Scientist: The target is a BlaI/MecI/CopY family transcriptional regulator from Clostridium sp. 'deep sea': MNKRLSDAELDIMLAVWSSDQPVSASTILAELKGKREWALSALMTALSRLIKKGFLRCEKQGRNNLYYFIVDEDEYKQAEGKSILERLYGNSFKNLAVALYNSKAISEKDIAELKSIIEDIKE

The starting nanobody, numbered sequentially rather than by an antibody scheme, is: DVQLVESGGGVVQPGGSLRLSCVASGYIESIYLMGWYRQAPGKEREKVAHISRSGSTKYADSAKGRFTISRDESKNTVYLQMNSLRPEDTAAYYCRAQDRDEIKDYWGQGTLVTVSS

The two are predicted to dock like this:
């Protein structure tokens, strides 16, 4: 299912993707501490929504819910990047790169690194 | 189907440094998390650090500030740079990889680190 994540949902998925699977709600809550203040009940509601969206699945172990990601981080990043490039930049990577460079989000060093990577791929 | 080979262990004096390497081979495309665990004699195996495929890292409290995990993406090699080593860091260090598709753990044979005067 193709669903856009809210900022809060993305924060949850980032915590899941950086954790050993399976991951408990308490582990997720601990990972979010300092970034966003969560009540456990609010986190449980957001986890349920992520399951409905097809990002997570849940298995019960005794009294605890254990979560597994279905959509991995690379899959999400690739789809979201493609969507952003398409919707905002007319599928022009040049326009995206120029925008990021002009805003100082990427540097001359970043451009040089990208050129090297592109040259390796052209085989 | 994934093989992990550690190297870089040895004997070092307190305050010294070592760099551990773990090379993954086989069907590594589904590996989403790689990391290091250690087991001292008479102790339970404990996490030291891990790195995700996207580069996100986590450290045990005992490793923070002294150890750095990194990855060479082109070679599927994960490194653990260990600085300011203490006698309590003496342990067998094991590389671990977790598969996203089968939820499997793969382990290396281990490399011994001894911190001693």

Colleague: Every structure here is a computed model, and every binding outcome is a prediction rather than a measurement.

Scientist: The first trial is R53Y in CDR2, where the binder's Arg53 forms a salt bridge with target Asp74. What happens?

Colleague: Predicted binding is weaker, so the starting sequence remains the working design. No reliable pose emerges to explain why, though a bulky aromatic ring may fit poorly beside this acidic spot.

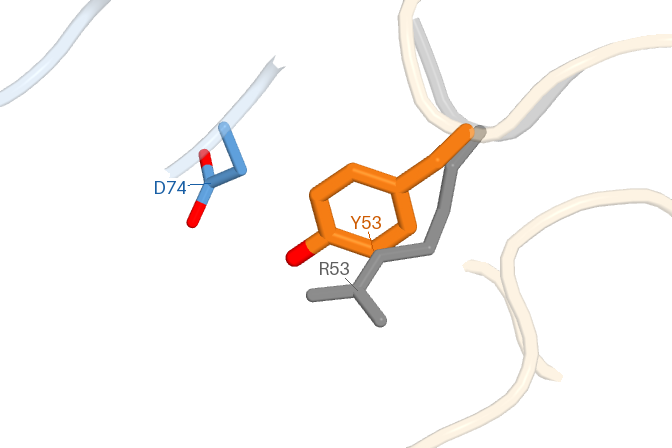
R53Y is shown near target Asp74, with the old side chain gray, the new one orange and the target blue. Each close-up shows one of several predicted models, with close polar atoms joined by dashes; the discussion ignores those that don't recur across predictions.

Scientist: Next come Y32F in CDR1 and I103R in CDR3. Binder Tyr32 hydrogen-bonds to the target backbone at Ser19 and Gln21 and rests against Gln21 and Phe69, while Ile103 touches target Tyr68.

Colleague: Predicted affinity rises, and both edits enter the working design. Phe32 keeps the packing without the hydrogen bonds, and Arg103 has no lasting contact. Elsewhere, binder Glu102 pairs with target Arg57, and Ser52 meets target Ser18. The tyrosine hydroxyl seems dispensable, but neither edit can be credited alone.

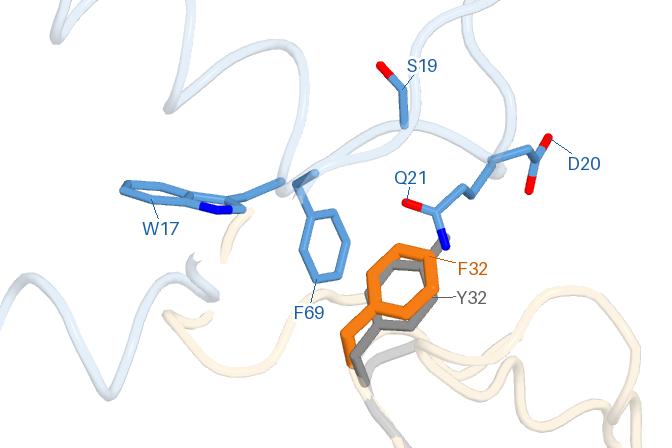
Y32F is shown with target Trp17, Ser19, Asp20, Gln21 and Phe69.

Scientist: What about H50R, S52D, R96K and D99Y? Binder His50 hydrogen-bonds to the backbone of target Ser18, a residue that binder Ser52 also touches. Arg96 pairs with target Asp20, and Asp99 grazes target Gln21.

Colleague: The predicted effect is strongly negative, and the set is dropped. The binder cannot be placed with confidence, so contacts cannot identify the cause.

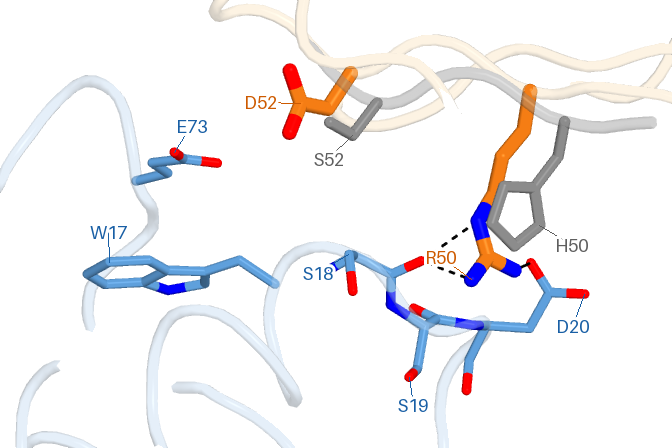
H50R and S52D appear with target Trp17, Ser18, Ser19, Asp20 and Glu73.

Scientist: S56R lengthens a CDR2 serine that only brushes target Ser18. How does it fare?

Colleague: It is predicted to strengthen binding and joins the working design. Arg56 lies against target Ser18 and forms a salt bridge with target Glu73. A long, positive side chain probably helps by reaching an acidic helix that serine cannot.

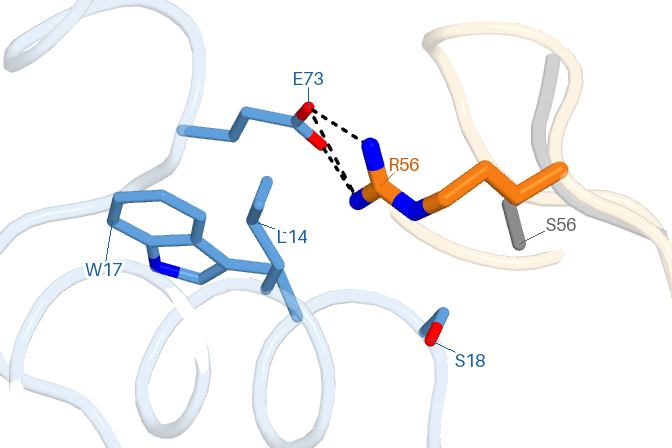
S56R is shown with target Leu14, Trp17, Ser18 and Glu73.

Scientist: Now R96G and R100P, in CDR3. Binder Arg96 pairs with target Asp20. Arg100 touches target Phe69 and Asp72, forms salt bridges with Asp72 and Glu75, and hydrogen-bonds through its backbone to target Gln21.

Colleague: Predicted affinity falls, so neither is kept. Gly96 has no stable contact, and Pro100 rests on target Gln21. Losing the salt bridges plausibly costs something, although this trial cannot separate the positions.

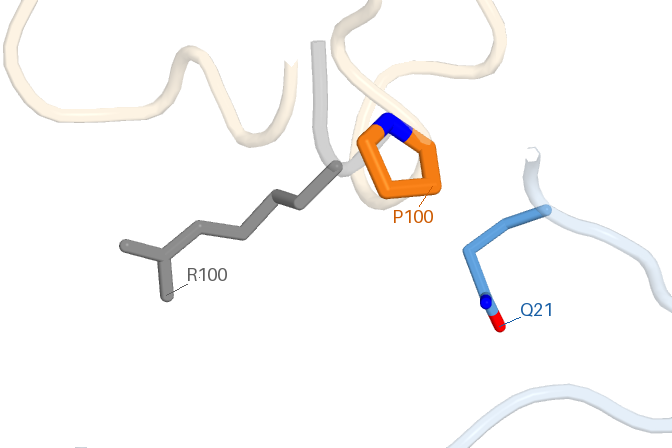
R100P is shown near target Gln21, with the old binder laid onto the new pose.

Scientist: And L33T with S52V? Binder Leu33 sits against target Ser18 and Asp20, and binder Ser52 against that same Ser18.

Colleague: The pair is predicted to diminish binding and is set aside. Val52 still touches target Ser18, but Thr33 hardly reaches target Asp20, and binder Arg53 loses its salt bridge. Shortening residue 33 may loosen the packing, though that edit is not isolated.

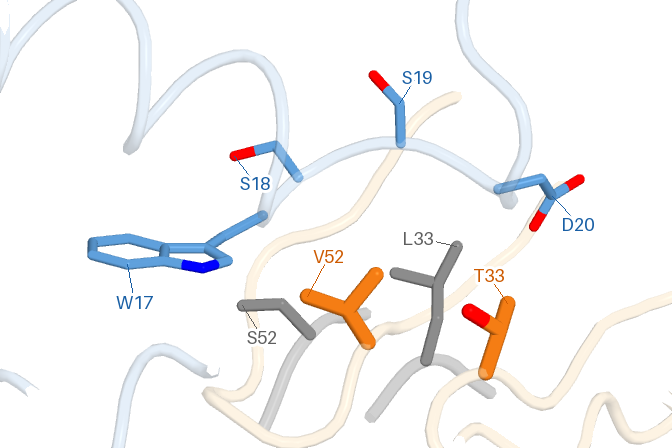
L33T and S52V appear with target Trp17, Ser18, Ser19 and Asp20.

Scientist: The next trial combines S52L, R53P, D99V and R100Y. Binder Ser52 touches target Ser18, Arg53 pairs with target Asp74, Asp99 skims target Gln21, and Arg100 engages target Gln21, Phe69, Asp72 and Glu75.

Colleague: Predicted binding is much weaker, and the working design stands. There is no dependable pose. Proline might distort CDR2, or the lost positive charge might matter, but these are guesses.

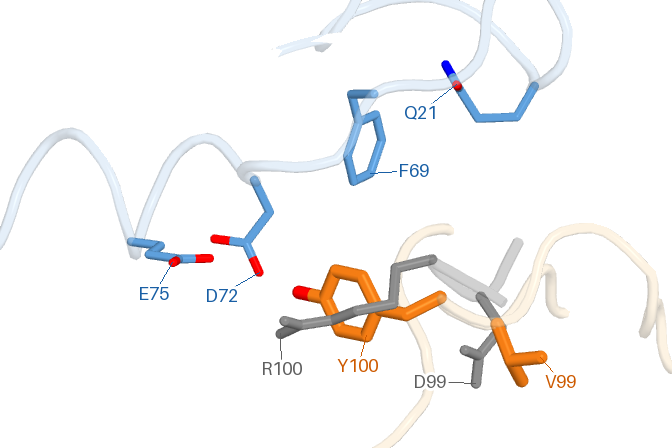
R100Y and D99V are shown with target Gln21, Phe69, Asp72 and Glu75.

Scientist: What does R96E do alone, given the salt bridge from binder Arg96 to target Asp20?

Colleague: Predicted affinity falls sharply, so arginine stays. Glu96 puts a negative charge beside target Asp20, and binder Glu102 loses its pairing with target Arg57. Turning attraction into repulsion is the likely cause, consistent with the earlier setback that included glycine here.

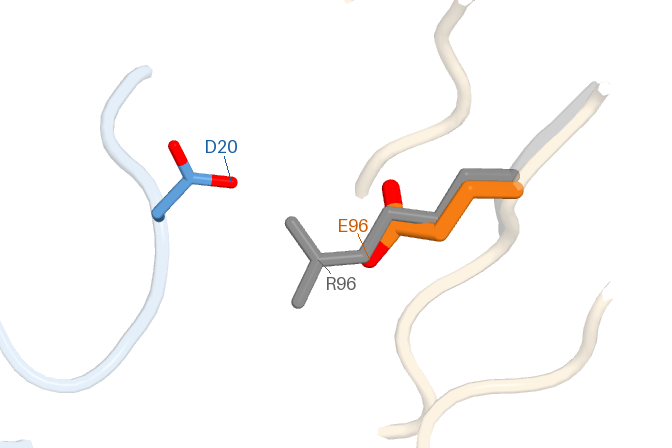
R96E is shown beside target Asp20.

Scientist: Then S54K and E102N. Binder Ser54 hydrogen-bonds to target Glu73. Glu102 pairs with target Arg57, touches target Tyr68 and lies near the like charge of target Glu59.

Colleague: Together they are predicted to weaken binding greatly, and both are discarded. Lysine near an acidic helix might look attractive, but without a trustworthy pose the result goes unexplained.

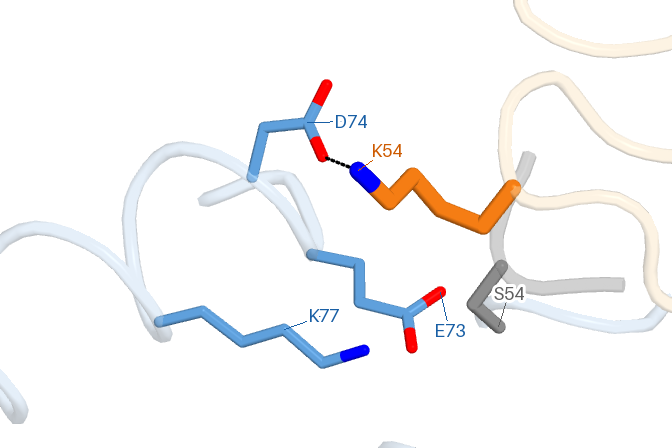
S54K appears with target Glu73, Asp74 and Lys77.

Scientist: How about I28T, S52V, R100P and D101H? Binder Ile28 and Asp101 have no persistent contacts. Ser52 touches target Ser18, while Arg100 contacts target Gln21 and Phe69 and pairs with Asp72 and Glu75.

Colleague: The predicted effect is positive, and all four pass into the working design. Pro100 lies against target Gln21 and Phe69. His101 packs against target Phe69 and Asp72 and hydrogen-bonds to the latter. Val52 touches target Ser18, Thr28 stays unengaged, and binder Phe32 gains contact with target Trp17.

S52V and R100P each appeared in a losing combination, so their companions matter. Proline and histidine may together cover the target's Phe69 patch well enough to outweigh the lost salt bridges.

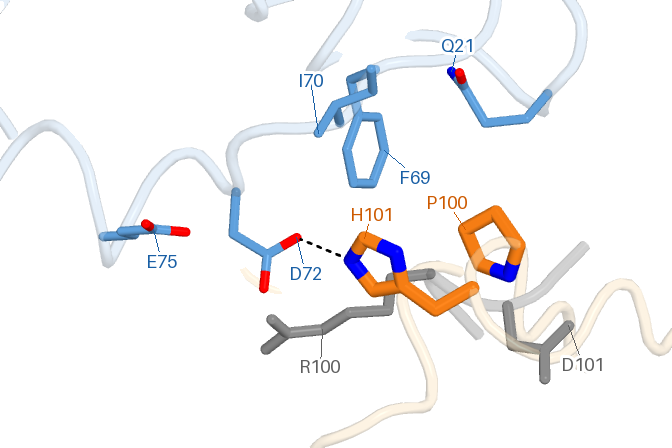
R100P and D101H are shown with target Gln21, Phe69, Ile70, Asp72 and Glu75.

Scientist: Next are F32I and P100K. Binder Phe32 nestles against target Trp17, Gln21 and Phe69, and Pro100 against target Gln21 and Phe69.

Colleague: Predicted binding is weaker, and neither carries forward. Lys100 restores salt bridges to target Asp72 and Glu75, but Ile32 misses target Trp17. Binder His101 also loses its packing with target Phe69 and its hydrogen bond to Asp72. Charge pairing apparently fails to make up for that fit.

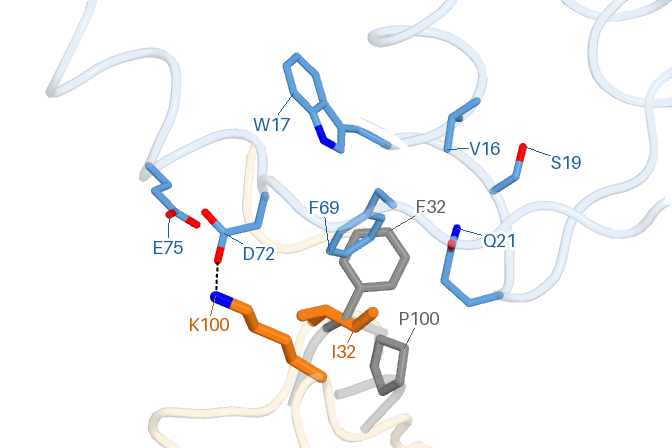
F32I and P100K appear with target Trp17, Gln21, Phe69, Asp72 and Glu75.

Scientist: What if those same residues, with the same packing, undergo F32L and P100Y?

Colleague: Predicted affinity falls steeply, leaving the working design unchanged. Leu32 also misses target Trp17. Tyr100 touches target Phe69 and hydrogen-bonds to its backbone, but binder His101 loses the same contacts as before. Both trials suggest a preference for a ring at 32 and a compact residue at 100, without separating the two.

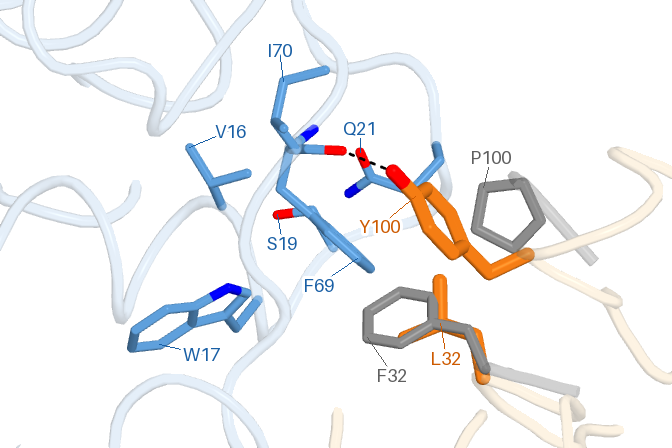
F32L and P100Y are shown with target Trp17, Gln21, Phe69 and Ile70.

Scientist: Now V52T, R53K, R56S and R103E. Binder Val52 touches target Ser18, and Arg53 pairs with target Asp74. Arg56 bonds to target Ser18 and Glu73, while Arg103 now pairs with target Glu59, close to target Arg57.

Colleague: The predicted effect is negative, so none is retained. Thr52 and Ser56 touch target Ser18, Lys53 scarcely reaches target Asp74, and Glu103 pairs with target Arg57 but sits near the like-charged Glu59. Position 103 thus trades one mixed environment for another, making the lost bridge to target Glu73 a plausible contributor.

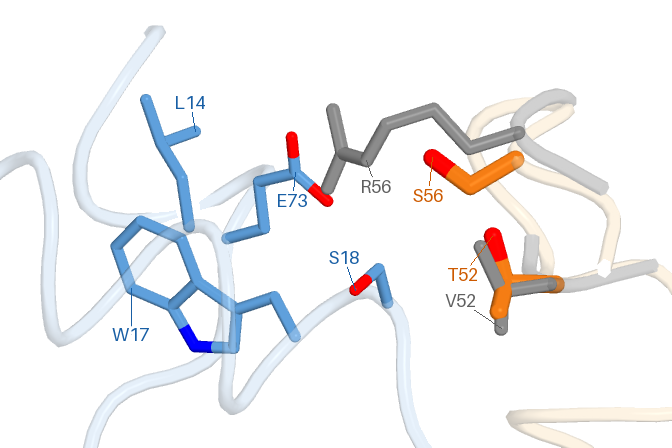
R56S and V52T appear with target Leu14, Trp17, Ser18 and Glu73.

Scientist: What of L33F and R53N? Binder Leu33 rests on target Asp20, and Arg53 has its salt bridge to target Asp74.

Colleague: Predicted binding is about the same, and the working design stays. Phe33 still rests on target Asp20, while Asn53 only grazes target Asp74. That salt bridge seems dispensable here, unless the larger residue at 33 compensates.

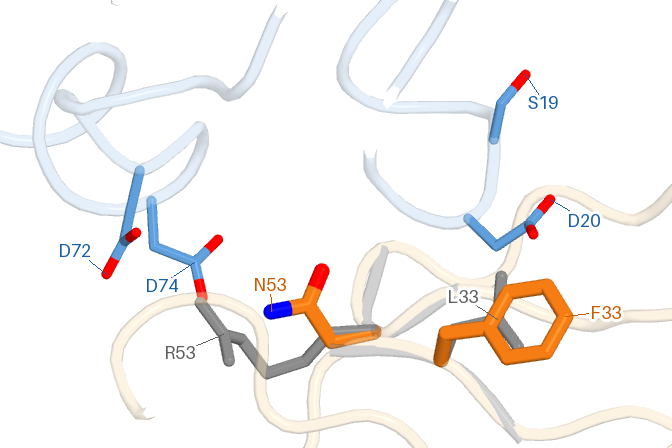
L33F and R53N are shown with target Ser19, Asp20, Asp72 and Asp74.

Scientist: F32Y, R56S, H101D and R103I all restore starting residues. Currently Phe32 contacts target Trp17, Gln21 and Phe69; Arg56, target Ser18 and Glu73; His101, target Phe69 and Asp72; and Arg103, target Glu59.

Colleague: These are predicted to diminish binding greatly and are dropped. Tyr32 hydrogen-bonds to the backbone of target Trp17, and Ile103 touches target Tyr68. However, Ser56 merely brushes target Ser18, and Asp101 finds no steady partner. Losing hold of target Asp72 and Glu73 probably contributes, and aspartate is a poor match for that acidic stretch.

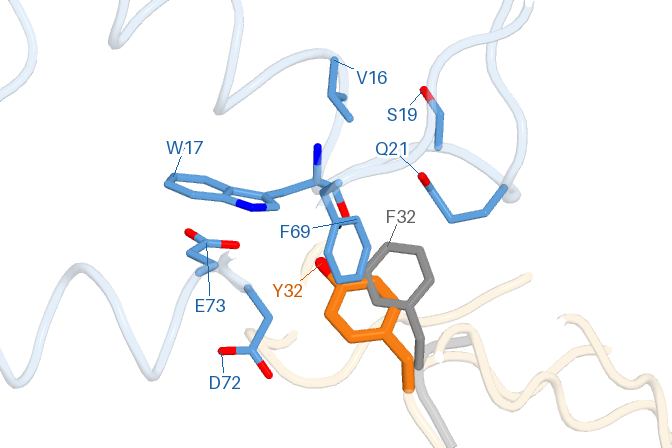
F32Y appears with target residues including Trp17, Gln21 and Phe69.

Scientist: And F32G, S54H, R56Y and R96H? Binder Phe32 lies against target Trp17, Gln21 and Phe69, and Ser54 skims target Glu73. Arg56 bonds to target Ser18 and Glu73, and Arg96 to target Asp20.

Colleague: Predicted binding is far weaker, so the set is rejected. No credible pose is available, but removing the phenyl ring and both arginines plausibly strips away several anchors at once.

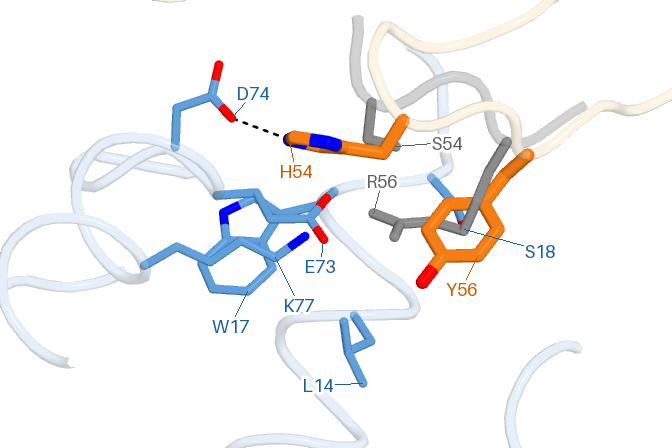
R56Y and S54H are shown with target Trp17, Ser18, Glu73 and Asp74.

Scientist: E29S changes a CDR1 glutamate with no regular target contact. What follows?

Colleague: Predicted affinity is essentially unchanged, and the edit is not adopted. Ser29 is just as unengaged, which suggests this side chain lies outside the interface.

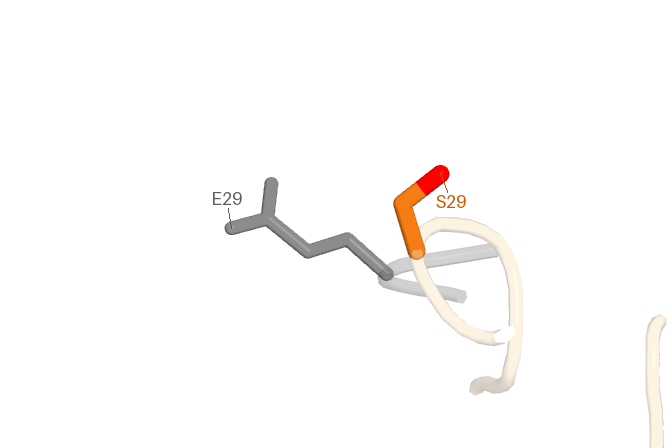
E29S is shown with no target residue close enough to draw.

Scientist: Consider F32Y, R56S, K58N and Q98G. Binder Phe32 touches target Trp17, Gln21 and Phe69, and Arg56 bonds to target Ser18 and Glu73. Lys58 touches target Ser18 and pairs with target Glu31. Gln98 rests on target Gln21 and hydrogen-bonds to its backbone.

Colleague: The predicted effect is strongly negative, and none is kept. Tyr32 touches target Phe69 and bonds to the Trp17 backbone, Ser56 touches target Ser18, Asn58 only hydrogen-bonds to target Glu31, and Gly98 disengages. Binder Lys47 also loses its salt bridge to target Asp20. The cost probably reflects losses spread across the interface.

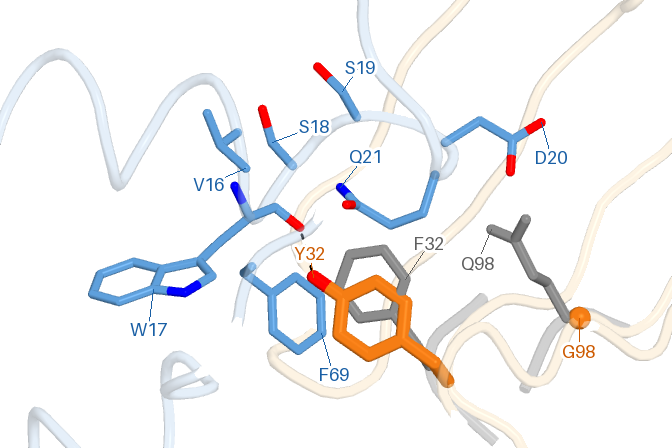
F32Y and Q98G appear with target Trp17, Ser18, Asp20, Gln21 and Phe69.

Scientist: What about E102R? In the working design, binder Glu102 no longer has a steady target partner.

Colleague: Predicted binding holds about level, so glutamate remains. Arg102 finds no partner either, which is probably why reversing the charge matters so little.

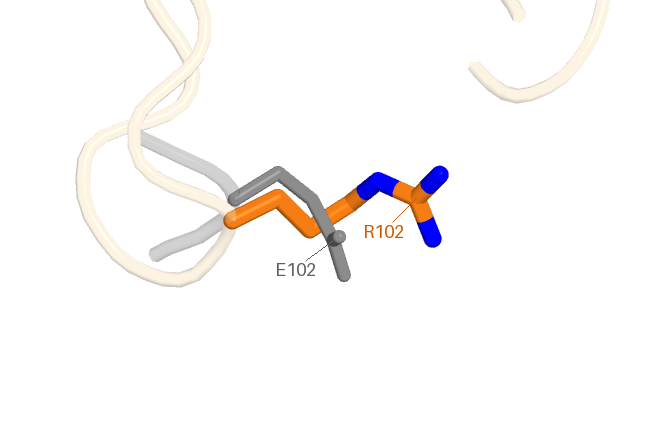
E102R is shown without target residues, as none is near enough to draw.

Scientist: Which design comes out best overall?

Colleague: The working design carrying I28T, Y32F, S52V, S56R, R100P, D101H and I103R. Its predicted binding is far stronger than the starting nanobody's, with moderate confidence in the modeled interface. Its sequence is: DVQLVESGGGVVQPGGSLRLSCVASGYTESIFLMGWYRQAPGKEREKVAHIVRSGRTKYADSAKGRFTISRDESKNTVYLQMNSLRPEDTAAYYCRAQDPHERKDYWGQGTLVTVSS

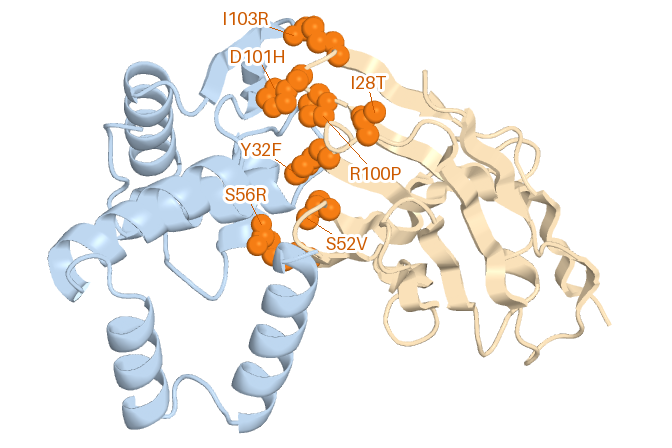
The whole final complex has the target pale blue, the binder pale orange and side chains that differ from the start as orange spheres.

Scientist: So what does this target want from a binder?

Colleague: The predictions favor long, positive side chains placed against its acidic residues. The clearest cases are binder Arg96 at target Asp20 and Arg56 at target Glu73. Lys47 and Lys58 add pairings with target Asp20 and Glu31, though neither is tested alone.

They also favor close packing around target Trp17, Gln21 and Phe69, supplied by the binder's aromatic Phe32, compact Pro100 and His101, whose ring also hydrogen-bonds to target Asp72. Binder His50 and Gln98 offer hydrogen bonds to the target backbone, while Leu33 and Val52 pack nearby. Those preferences rest on combined edits and are less certain.

Binder positions 29 and 102 appear tolerant, and 53 accepts asparagine alongside Phe33. The predictions argue against a negative charge at 96, tyrosine at 53, and combinations that remove the ring at 32, shorten 56 or put a large side chain in place of Pro100.